Biochemist: What is the starting design, and how does it sit? The target is a transcriptional repressor from Eubacteriales, or possibly one domain of it.

Target: MKKYSRQREALLTEIRNRKDHPTAEELYQSLRIVMPNYSLGTVYRNLSELCARGYVIKLASIGGPERYDGCVTPHGHFVCTKCGKIYDLVGVYEKYIDKDAIIKELKDRGEQNEMMTVEEIRMTLYGICRSCGSEE

Starting binder: SKEEEAKDLAKKYKDLVYISEDELEDLDDDERKIYENFKKEYEKLKKKGDYKGMVKKVLTFFRDFYGISIPDDFFEEENLDELAKLIFGLN

A model of the two together, with the target as the first chain:
């Protein structure tokens, strides 16, 4: 078990207080305001630990640095393919994603005979956000 | 875009290759061993002037130690050459 870290707690609190899905650099810049000795390397190591323990989710990016989500309850995301901004989809995952039904279907088809478990289902939509779509 | 990813990696290279003494004190034994081995191998490549080898070692270290996602094609020879030129100011 990793040792208690005030810096890791501060990072987790910062991520949980945001809904903008920040990058490591954005988190670093925010944390340095309050904790000037916080290094970028320490931000990455703490993010890696928090992700490994399931407290934070790493989100795939489109051509840029990865983004992070402090909401680990399964939910969907919308990614703008023009600006890269990531939005939460309220309620869509729970309405349309039935993990047990998906697993049963795959087992019934025999296509996934080598699969032992399903650990995660992610829902991501790709498109053009309102702001980018109104750009002329 | 691939160009934006390369520039981002070059910036991270500058900031993350060496761990400061203050940060070293926060590493556990396993992390310290990993960093010390990386640094030893990196310095060998640096003495040889093997810029492409240096970049490859750093990308592996970023992926394995820091958890930074590196596109697989960045490990191809052509892309390592371009990254080395960008990072070290080579023609």
């Amino acid at each position: 078990m990793k040792k208690y870290s005030r810096q890791r707690e501060a990072l987790l609190t910062e991520i949980r207080n945001r809904k903008d899905h920040p990058t490591a650099e954005e988190l670093y810049q925010s944390l340095r305001i309050v904790m000037p000795n916080y290094s970028l390397g320490t931000v990455y190591r703490n993010l890696s630990e928090l992700c490994a323990r399931g407290y934070v989710i790493k989100l795939a990016s489109i051509g840029g640095p990865e983004r992070y989500d402090g909401c680990v309850t399964p939910h969907g995301h919308f990614v703008c393919t023009k600006c890269g901004k990531i939005y939460d989809l309220v309620g869509v995952y729970e309405k349309y994603i039935d993990k047990d039904a998906i697993i049963k279907e795959l087992k019934d088809r025999g296509e996934q005979n080598e699969m032992m478990t399903v650990e995660e289902i992610r829902m991501t939509l790709y498109g053009i956000c309102r702001s980018c779509g109104s750009e002329e | 875009s691939k160009e934006e990813e390369a520039k981002d990696l070059a910036k991270k290279y500058k900031d993350l290759v060496y761990i400061s003494e203050d940060e070293l004190e926060d590493l556990d034994d396993d992390e310290r061993k990993i960093y010390e081995n990386f640094k030893k191998e990196y310095e060998k490549l640096k003495k040889k002037g093997d810029y492409k080898g240096m970049v490859k070692k750093v990308l592996t270290f970023f992926r394995d130690f820091y958890g930074i996602s590196i596109p697989d094609d960045f490990f191809e020879e052509e892309n390592l050459d371009e990254l080395a030129k960008l990072i070290f100011g080579l023609n």

Structural biologist: It is a 91-residue minibinder. Its first helix lies against target L40, Y44 and G63, binder E23, L27, E31, F65 and Y66 gather around target R45, and the following loop reaches target K58 and E66. Every structure and binding effect we discuss is computed, not measured.

Biochemist: The first design is S1N/E23R. Binder S1 has no lasting contact, while E23 hydrogen-bonds to target S39 and T42 and forms a salt bridge with R45. What happens?

Structural biologist: It is predicted to bind far worse, and no reliable placement emerges. An arginine facing target R45 probably turns attraction into repulsion.

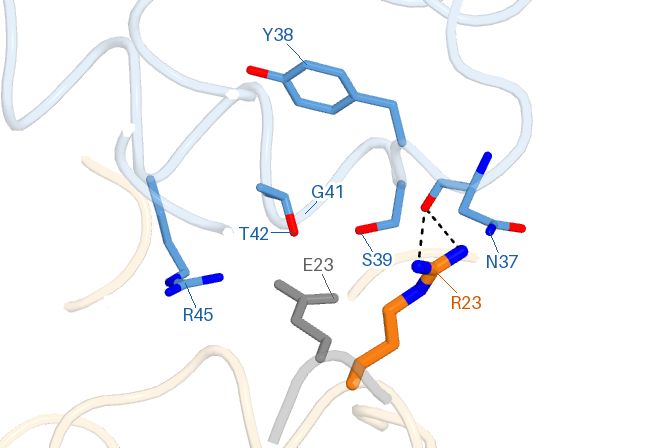
E23R near target S39, T42 and R45, with the old side chain gray, the new one orange and target residues blue. The close-ups each come from a single predicted structure, whose polar contacts are dashed; the discussion ignores those that don't recur across predictions.

Biochemist: What about E4A/E23I, changing that glutamate and another that is off the interface?

Structural biologist: The pair is predicted to be damaging. Binder I23 rests against target G41, T42 and R45, but a hydrocarbon side chain cannot supply the hydrogen bonds or charge, which likely explains the loss.

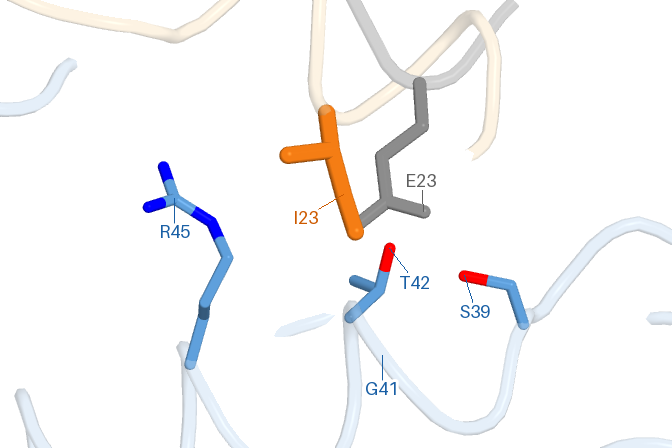
E23I with target S39, G41, T42 and R45.

Biochemist: And S1E/E31S? Binder E31 pairs with the positive charges of target K2 and R45.

Structural biologist: Predicted binding is worse. Binder S31 hydrogen-bonds to target R45, but the salt bridges go, as do those of binder E23 and D28. That wider disturbance may be the cost, though S1E could contribute.

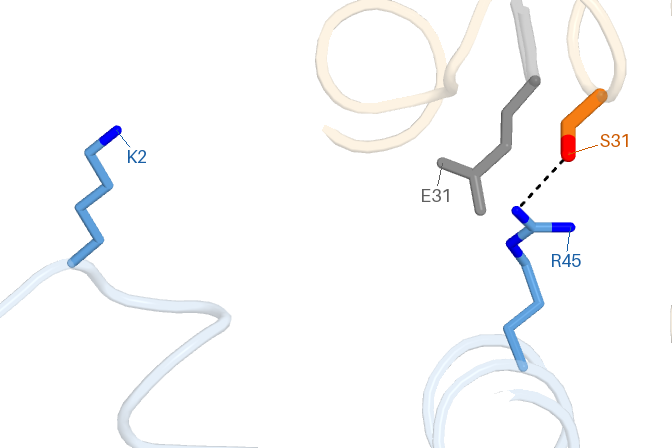
E31S with target K2 and R45.

Biochemist: In L27V/F65L, both of the original binder side chains lean on target R45.

Structural biologist: This design is predicted to bind worse. Binder V27 stays in contact, L65 only grazes the arginine, and E23 loses its salt bridge. Shrinking both neighbors together may leave target R45 poorly supported.

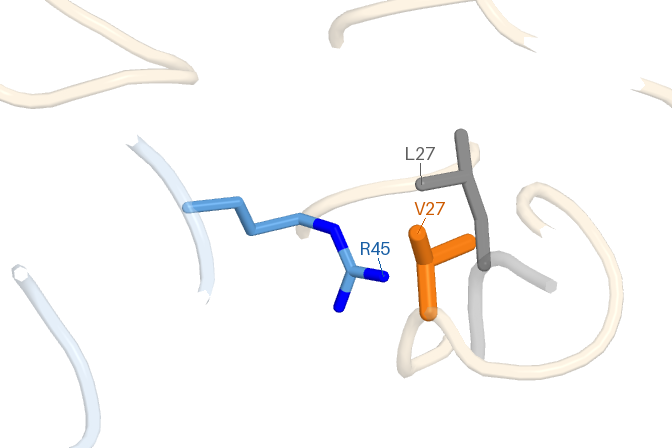
L27V with target R45.

Biochemist: What does E5F/G67D do? Binder E5 lies against target G63, and G67 makes a backbone hydrogen bond to target K58.

Structural biologist: It is predicted to be advantageous and becomes the parent sequence. Binder F5 settles on target G64, where the lack of a side chain leaves backbone open to a flat ring. Binder D67 keeps the backbone bond, adds a salt bridge to target K58 and touches S48. Either swap could account for the gain.

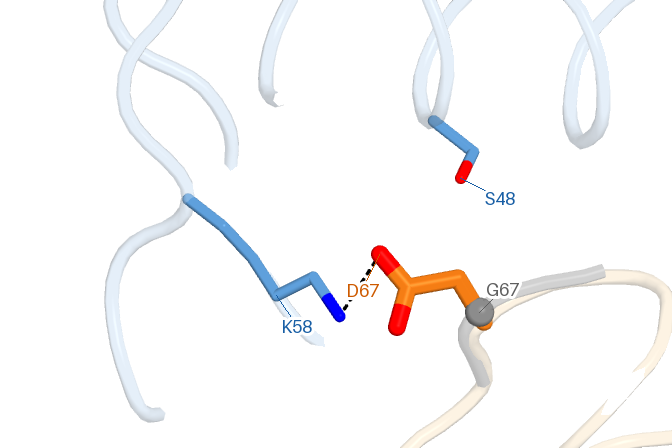
G67D with target S48 and K58.

Biochemist: Next is S1L/D67E. In this parent sequence, binder S1 has a backbone hydrogen bond with target G63, and D67 has the contacts you just described.

Structural biologist: The prediction is for worse binding. Binder L1 loses touch, while E67 hydrogen-bonds to target S48 but lacks the K58 salt bridge. The extra methylene may misplace the charge, although the swaps are not separated.

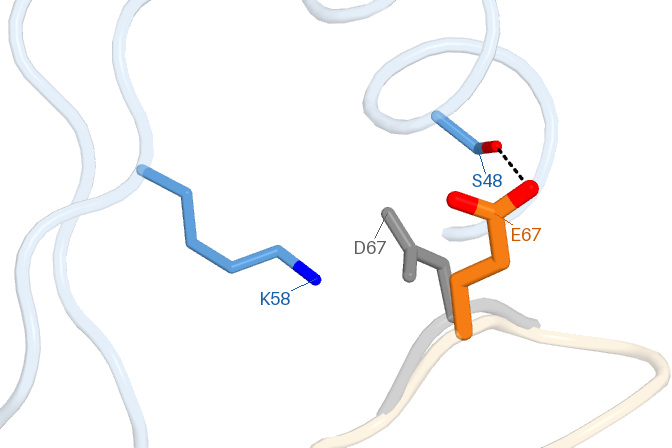
D67E with target S48 and K58.

Biochemist: How about L16V/L27K? Binder L16 covers target L40 and Y44, and L27 flanks target R45.

Structural biologist: That is predicted to be severely damaging, and the binder shifts position. Its V16 reaches only target L40, while K27 leaves R45 and brushes target K3 and T42. Lost hydrophobic cover and a positive charge near the arginine are both plausible causes.

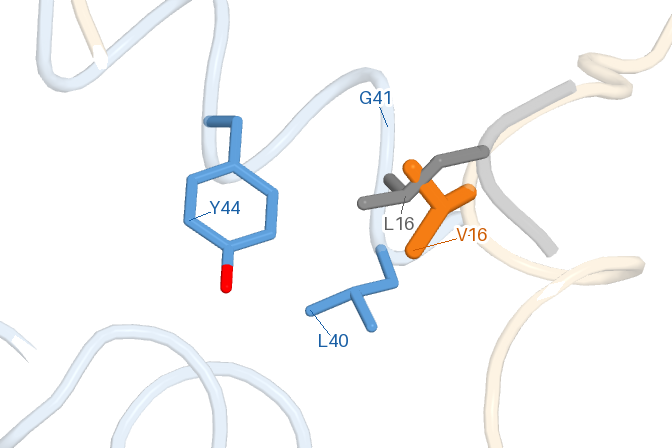
L16V with target L40, G41 and Y44.

Biochemist: Then D8Y/K12W. Binder D8 sits close to target E25, a like charge, and K12 touches target L40 and hydrogen-bonds to Y44.

Structural biologist: This is predicted to bind better, so the parent sequence takes on both swaps. Binder Y8 lies against target E25 and P65 and hydrogen-bonds to Y44. Binder W12 spreads over target E25, Y28 and L40, with a hydrogen bond to E25. Together they probably relieve repulsion and bury more surface, using rings that also carry polar groups.

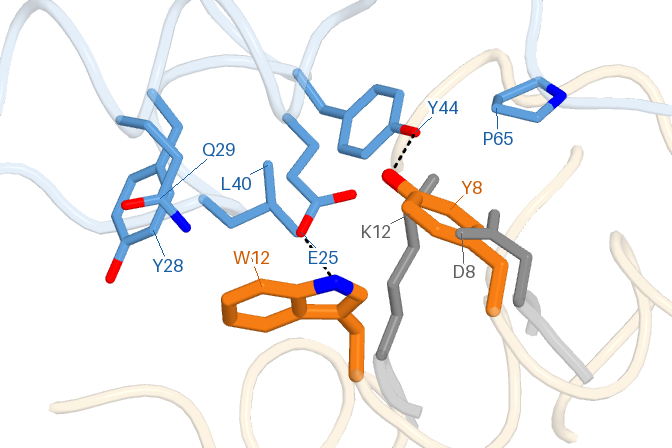
D8Y and K12W with target E25, Y28, L40, Y44 and P65.

Biochemist: What of F5Y/I19L? Binder F5 now covers target G64 and P65, and I19 is away from the interface.

Structural biologist: Both are predicted to be tolerated, leaving the parent sequence as it is. Binder Y5 covers the same residues, so its hydroxyl seems to add little.

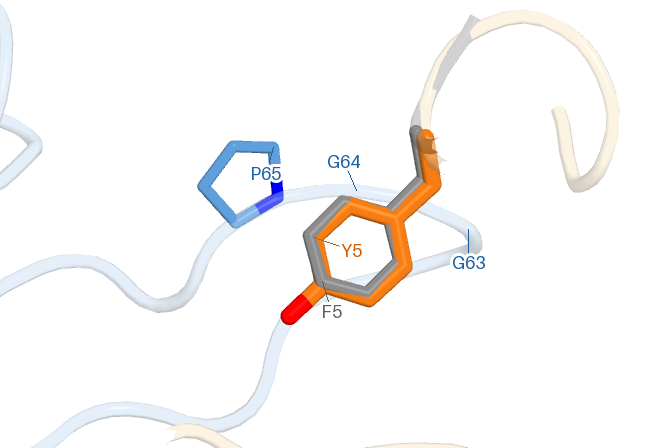
F5Y with target G63, G64 and P65.

Biochemist: And F5R/D67G, at that ring and the aspartate that engages target S48 and K58?

Structural biologist: The design is predicted to bind worse. Binder R5 gains a salt bridge to target E66 but leaves P65, and G67 keeps only its backbone bond to target K58. The new charge pair apparently cannot cover the combined losses.

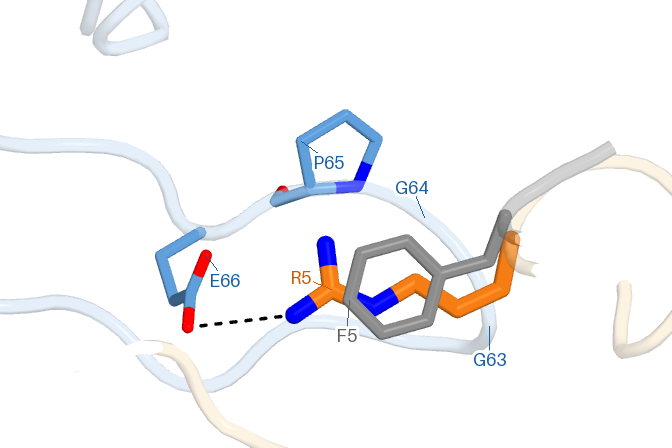
F5R with target G64, P65 and E66.

Biochemist: Consider K11I/E23I. Binder K11 forms a salt bridge with target E25, and E23 bonds to target T42 and R45.

Structural biologist: The predicted damage is large. Binder I11 loses contact, I23 offers only nonpolar contact with target G41 and R45, and binder W12 loses its hydrogen bond. Removing charge pairs at separate patches probably compounds the harm.

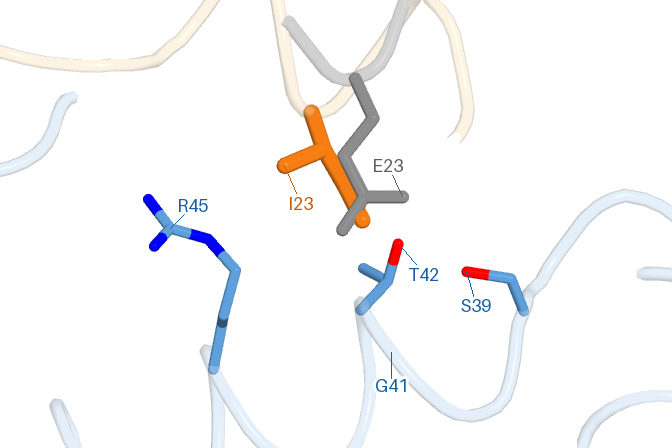
E23I with target G41, T42 and R45.

Biochemist: What about S1Q/D26R? Binder S1 has its backbone bond to target G63, and D26 now pairs with target R45.

Structural biologist: Predicted binding is about the same, and the parent sequence stays. Binder Q1 just skims target I62 and G63, and R26 skims target Q7. Both original contacts look dispensable, perhaps because they lie at the rim, where an arginine can turn away.

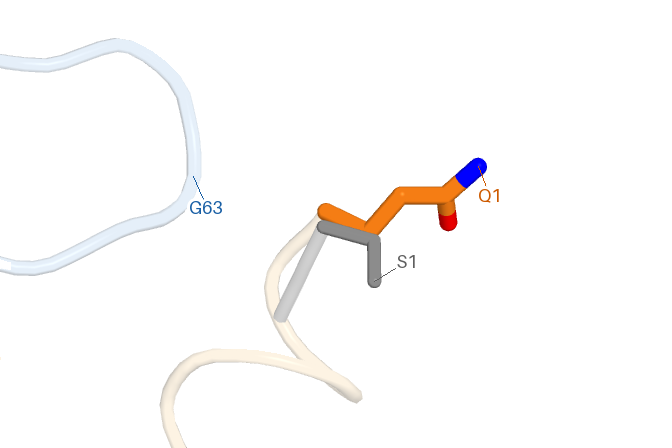
S1Q with target G63.

Biochemist: E31Q/F65M changes the binder glutamate bridging target K2 and R45, and the phenylalanine against R45.

Structural biologist: The pair is predicted to be tolerated, without advantage. Binder M65 keeps the contact, while Q31 hardly reaches the arginine. So the salt bridges at binder position 31 seem optional here, and their loss alone may not explain the earlier serine design.

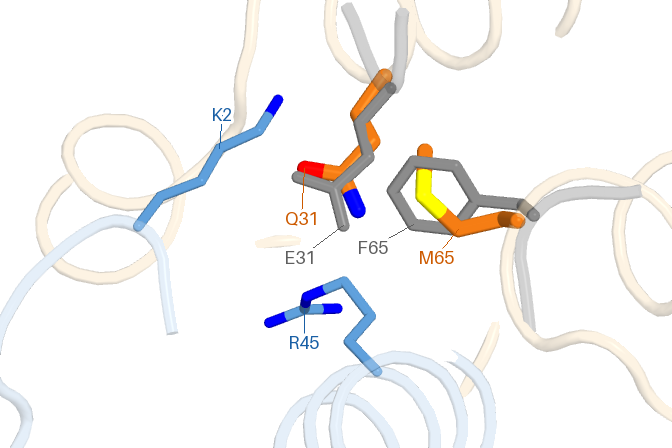
E31Q and F65M with target K2 and R45.

Biochemist: And F5L/E31F, replacing the ring over target G64 and P65 along with that same glutamate?

Structural biologist: Again, predicted binding changes little. Binder L5 touches target G64 and makes a backbone hydrogen bond to G63, while F31 lies against target R45. Several salt bridges to that arginine disappear, including binder E23's, and the new contacts may compensate.

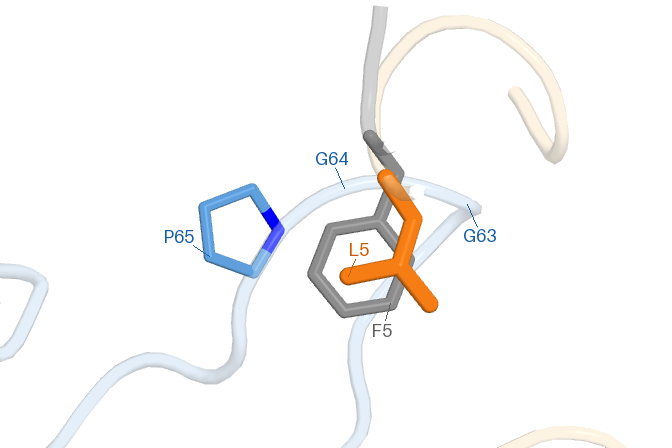
F5L with target G63, G64 and P65.

Biochemist: How does W12I/E31Q fare? Binder W12 spans target E25, Y28 and L40, and E31 pairs with target K2 and R45.

Structural biologist: It too is predicted to be tolerated, and the parent sequence stands. Binder I12 retains only target L40, and Q31 again makes slight contact. This suggests that covering L40 is enough, and that Y8 may have supplied much of the earlier gain.

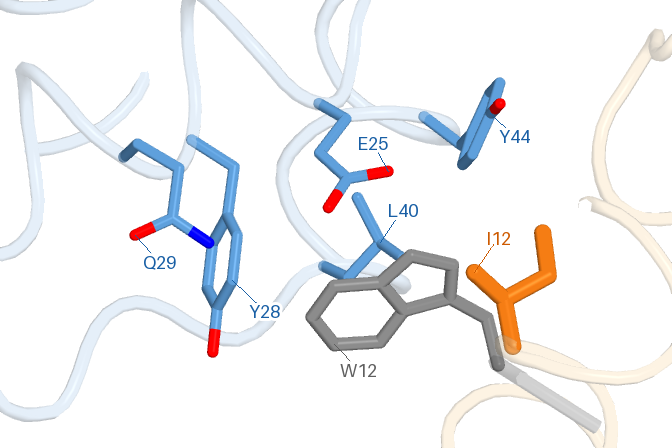
W12I with target E25, Y28 and L40.

Biochemist: Now E31K/I68V, changing that glutamate and the binder isoleucine resting on target Y44.

Structural biologist: This one is predicted to bind far worse. Binder V68 still touches target Y44, but K31 finds no partner. Since glutamine and phenylalanine are accepted there, repulsion from target K2 and R45 is the likelier cause, though the smaller valine may contribute.

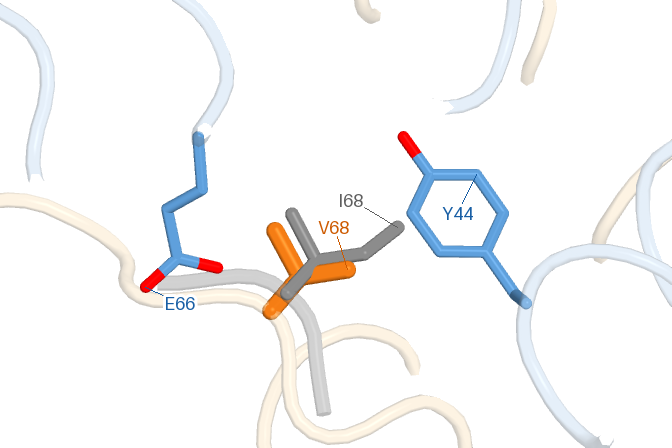
I68V with target Y44 and E66.

Biochemist: What happens with K2F/F65L? The binder's own K2 grazes target G63, and F65 leans on target R45.

Structural biologist: The swaps are predicted to be neutral, so neither is kept. Binder F2 makes no lasting contact, and L65 stays against the arginine. That casts suspicion on L27V in the earlier pairing, although the parent sequence was different then.

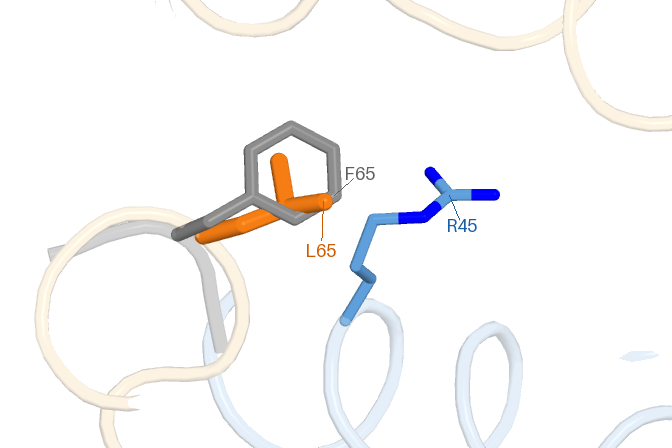
F65L with target R45.

Biochemist: And Y66G/D67G? Binder Y66 sits among target G41, Y44 and R45, and D67 holds target S48 and K58.

Structural biologist: They are predicted to be very damaging, with no dependable binding position found. Adjacent glycines remove a central ring and a charge pair, and probably loosen the backbone where the helix ends.

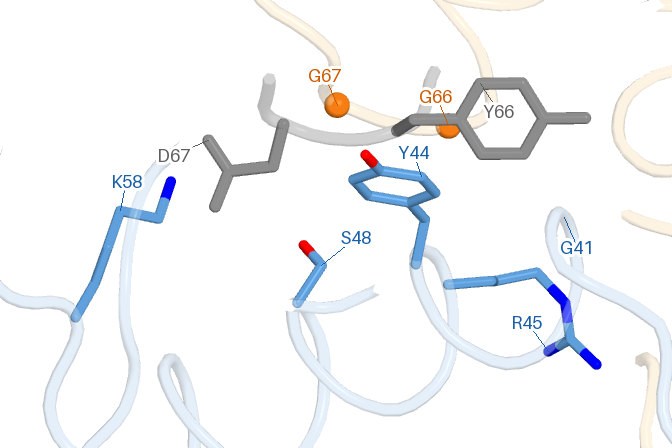
Y66G and D67G with target G41, Y44, R45, S48 and K58.

Biochemist: What about F5K/Y66F, at the ring over target G64 and P65 and that central tyrosine?

Structural biologist: Much worse binding is predicted. Binder K5 loses the target loop, while F66 keeps the tyrosine's neighbors, and binder D26, D67 and S69 each lose a contact. Uncovering the loop may be responsible, but the contacts cannot tell us whether the missing hydroxyl matters.

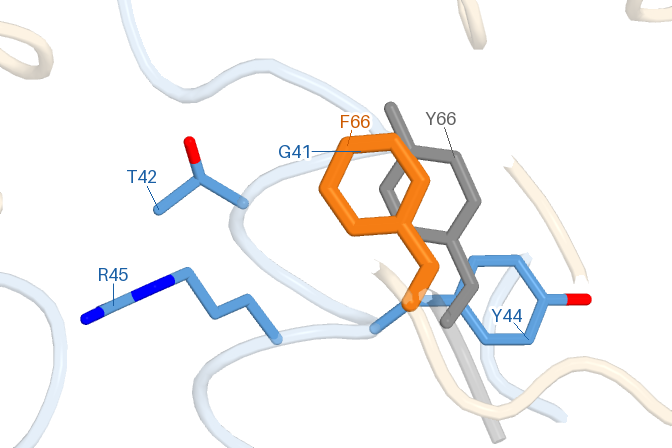
Y66F with target G41, Y44 and R45.

Biochemist: Which design comes out best overall?

Structural biologist: The one carrying E5F/D8Y/K12W/G67D. It is predicted to bind far better than the start, with a confidently modelled interface.

Final binder: SKEEFAKYLAKWYKDLVYISEDELEDLDDDERKIYENFKKEYEKLKKKGDYKGMVKKVLTFFRDFYDISIPDDFFEEENLDELAKLIFGLN

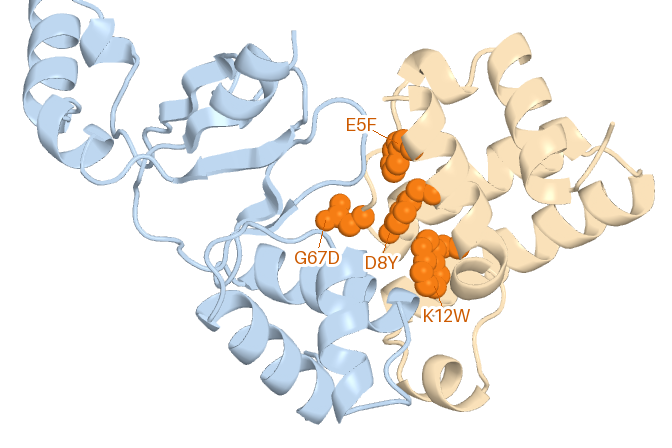
The final complex, with the target pale blue, the binder pale orange and side chains that differ from the start as orange spheres.

Biochemist: So what does this target want from a binder?

Structural biologist: The predictions favor broad, largely nonpolar cover from the binder's first helix: phenylalanine, tyrosine or leucine at 5 against the target loop around G64, tyrosine at 8 by target E25 and Y44, tryptophan or isoleucine at 12 over target L40, and leucine at 16. Binder K11 supplies a partner for target E25.

Around target R45 and Y44, they favor keeping binder E23, L27, Y66 and I68, with phenylalanine, methionine or leucine at 65. Aspartate at binder 67 has the right reach for target K58, while binder positions 26 and 31 allow some variety.

They disfavor positive charge at binder 5, 23, 27 and 31, isoleucine at 23, and glycines at 66 and 67. Because every swap comes paired with another, these preferences for individual positions remain inferences.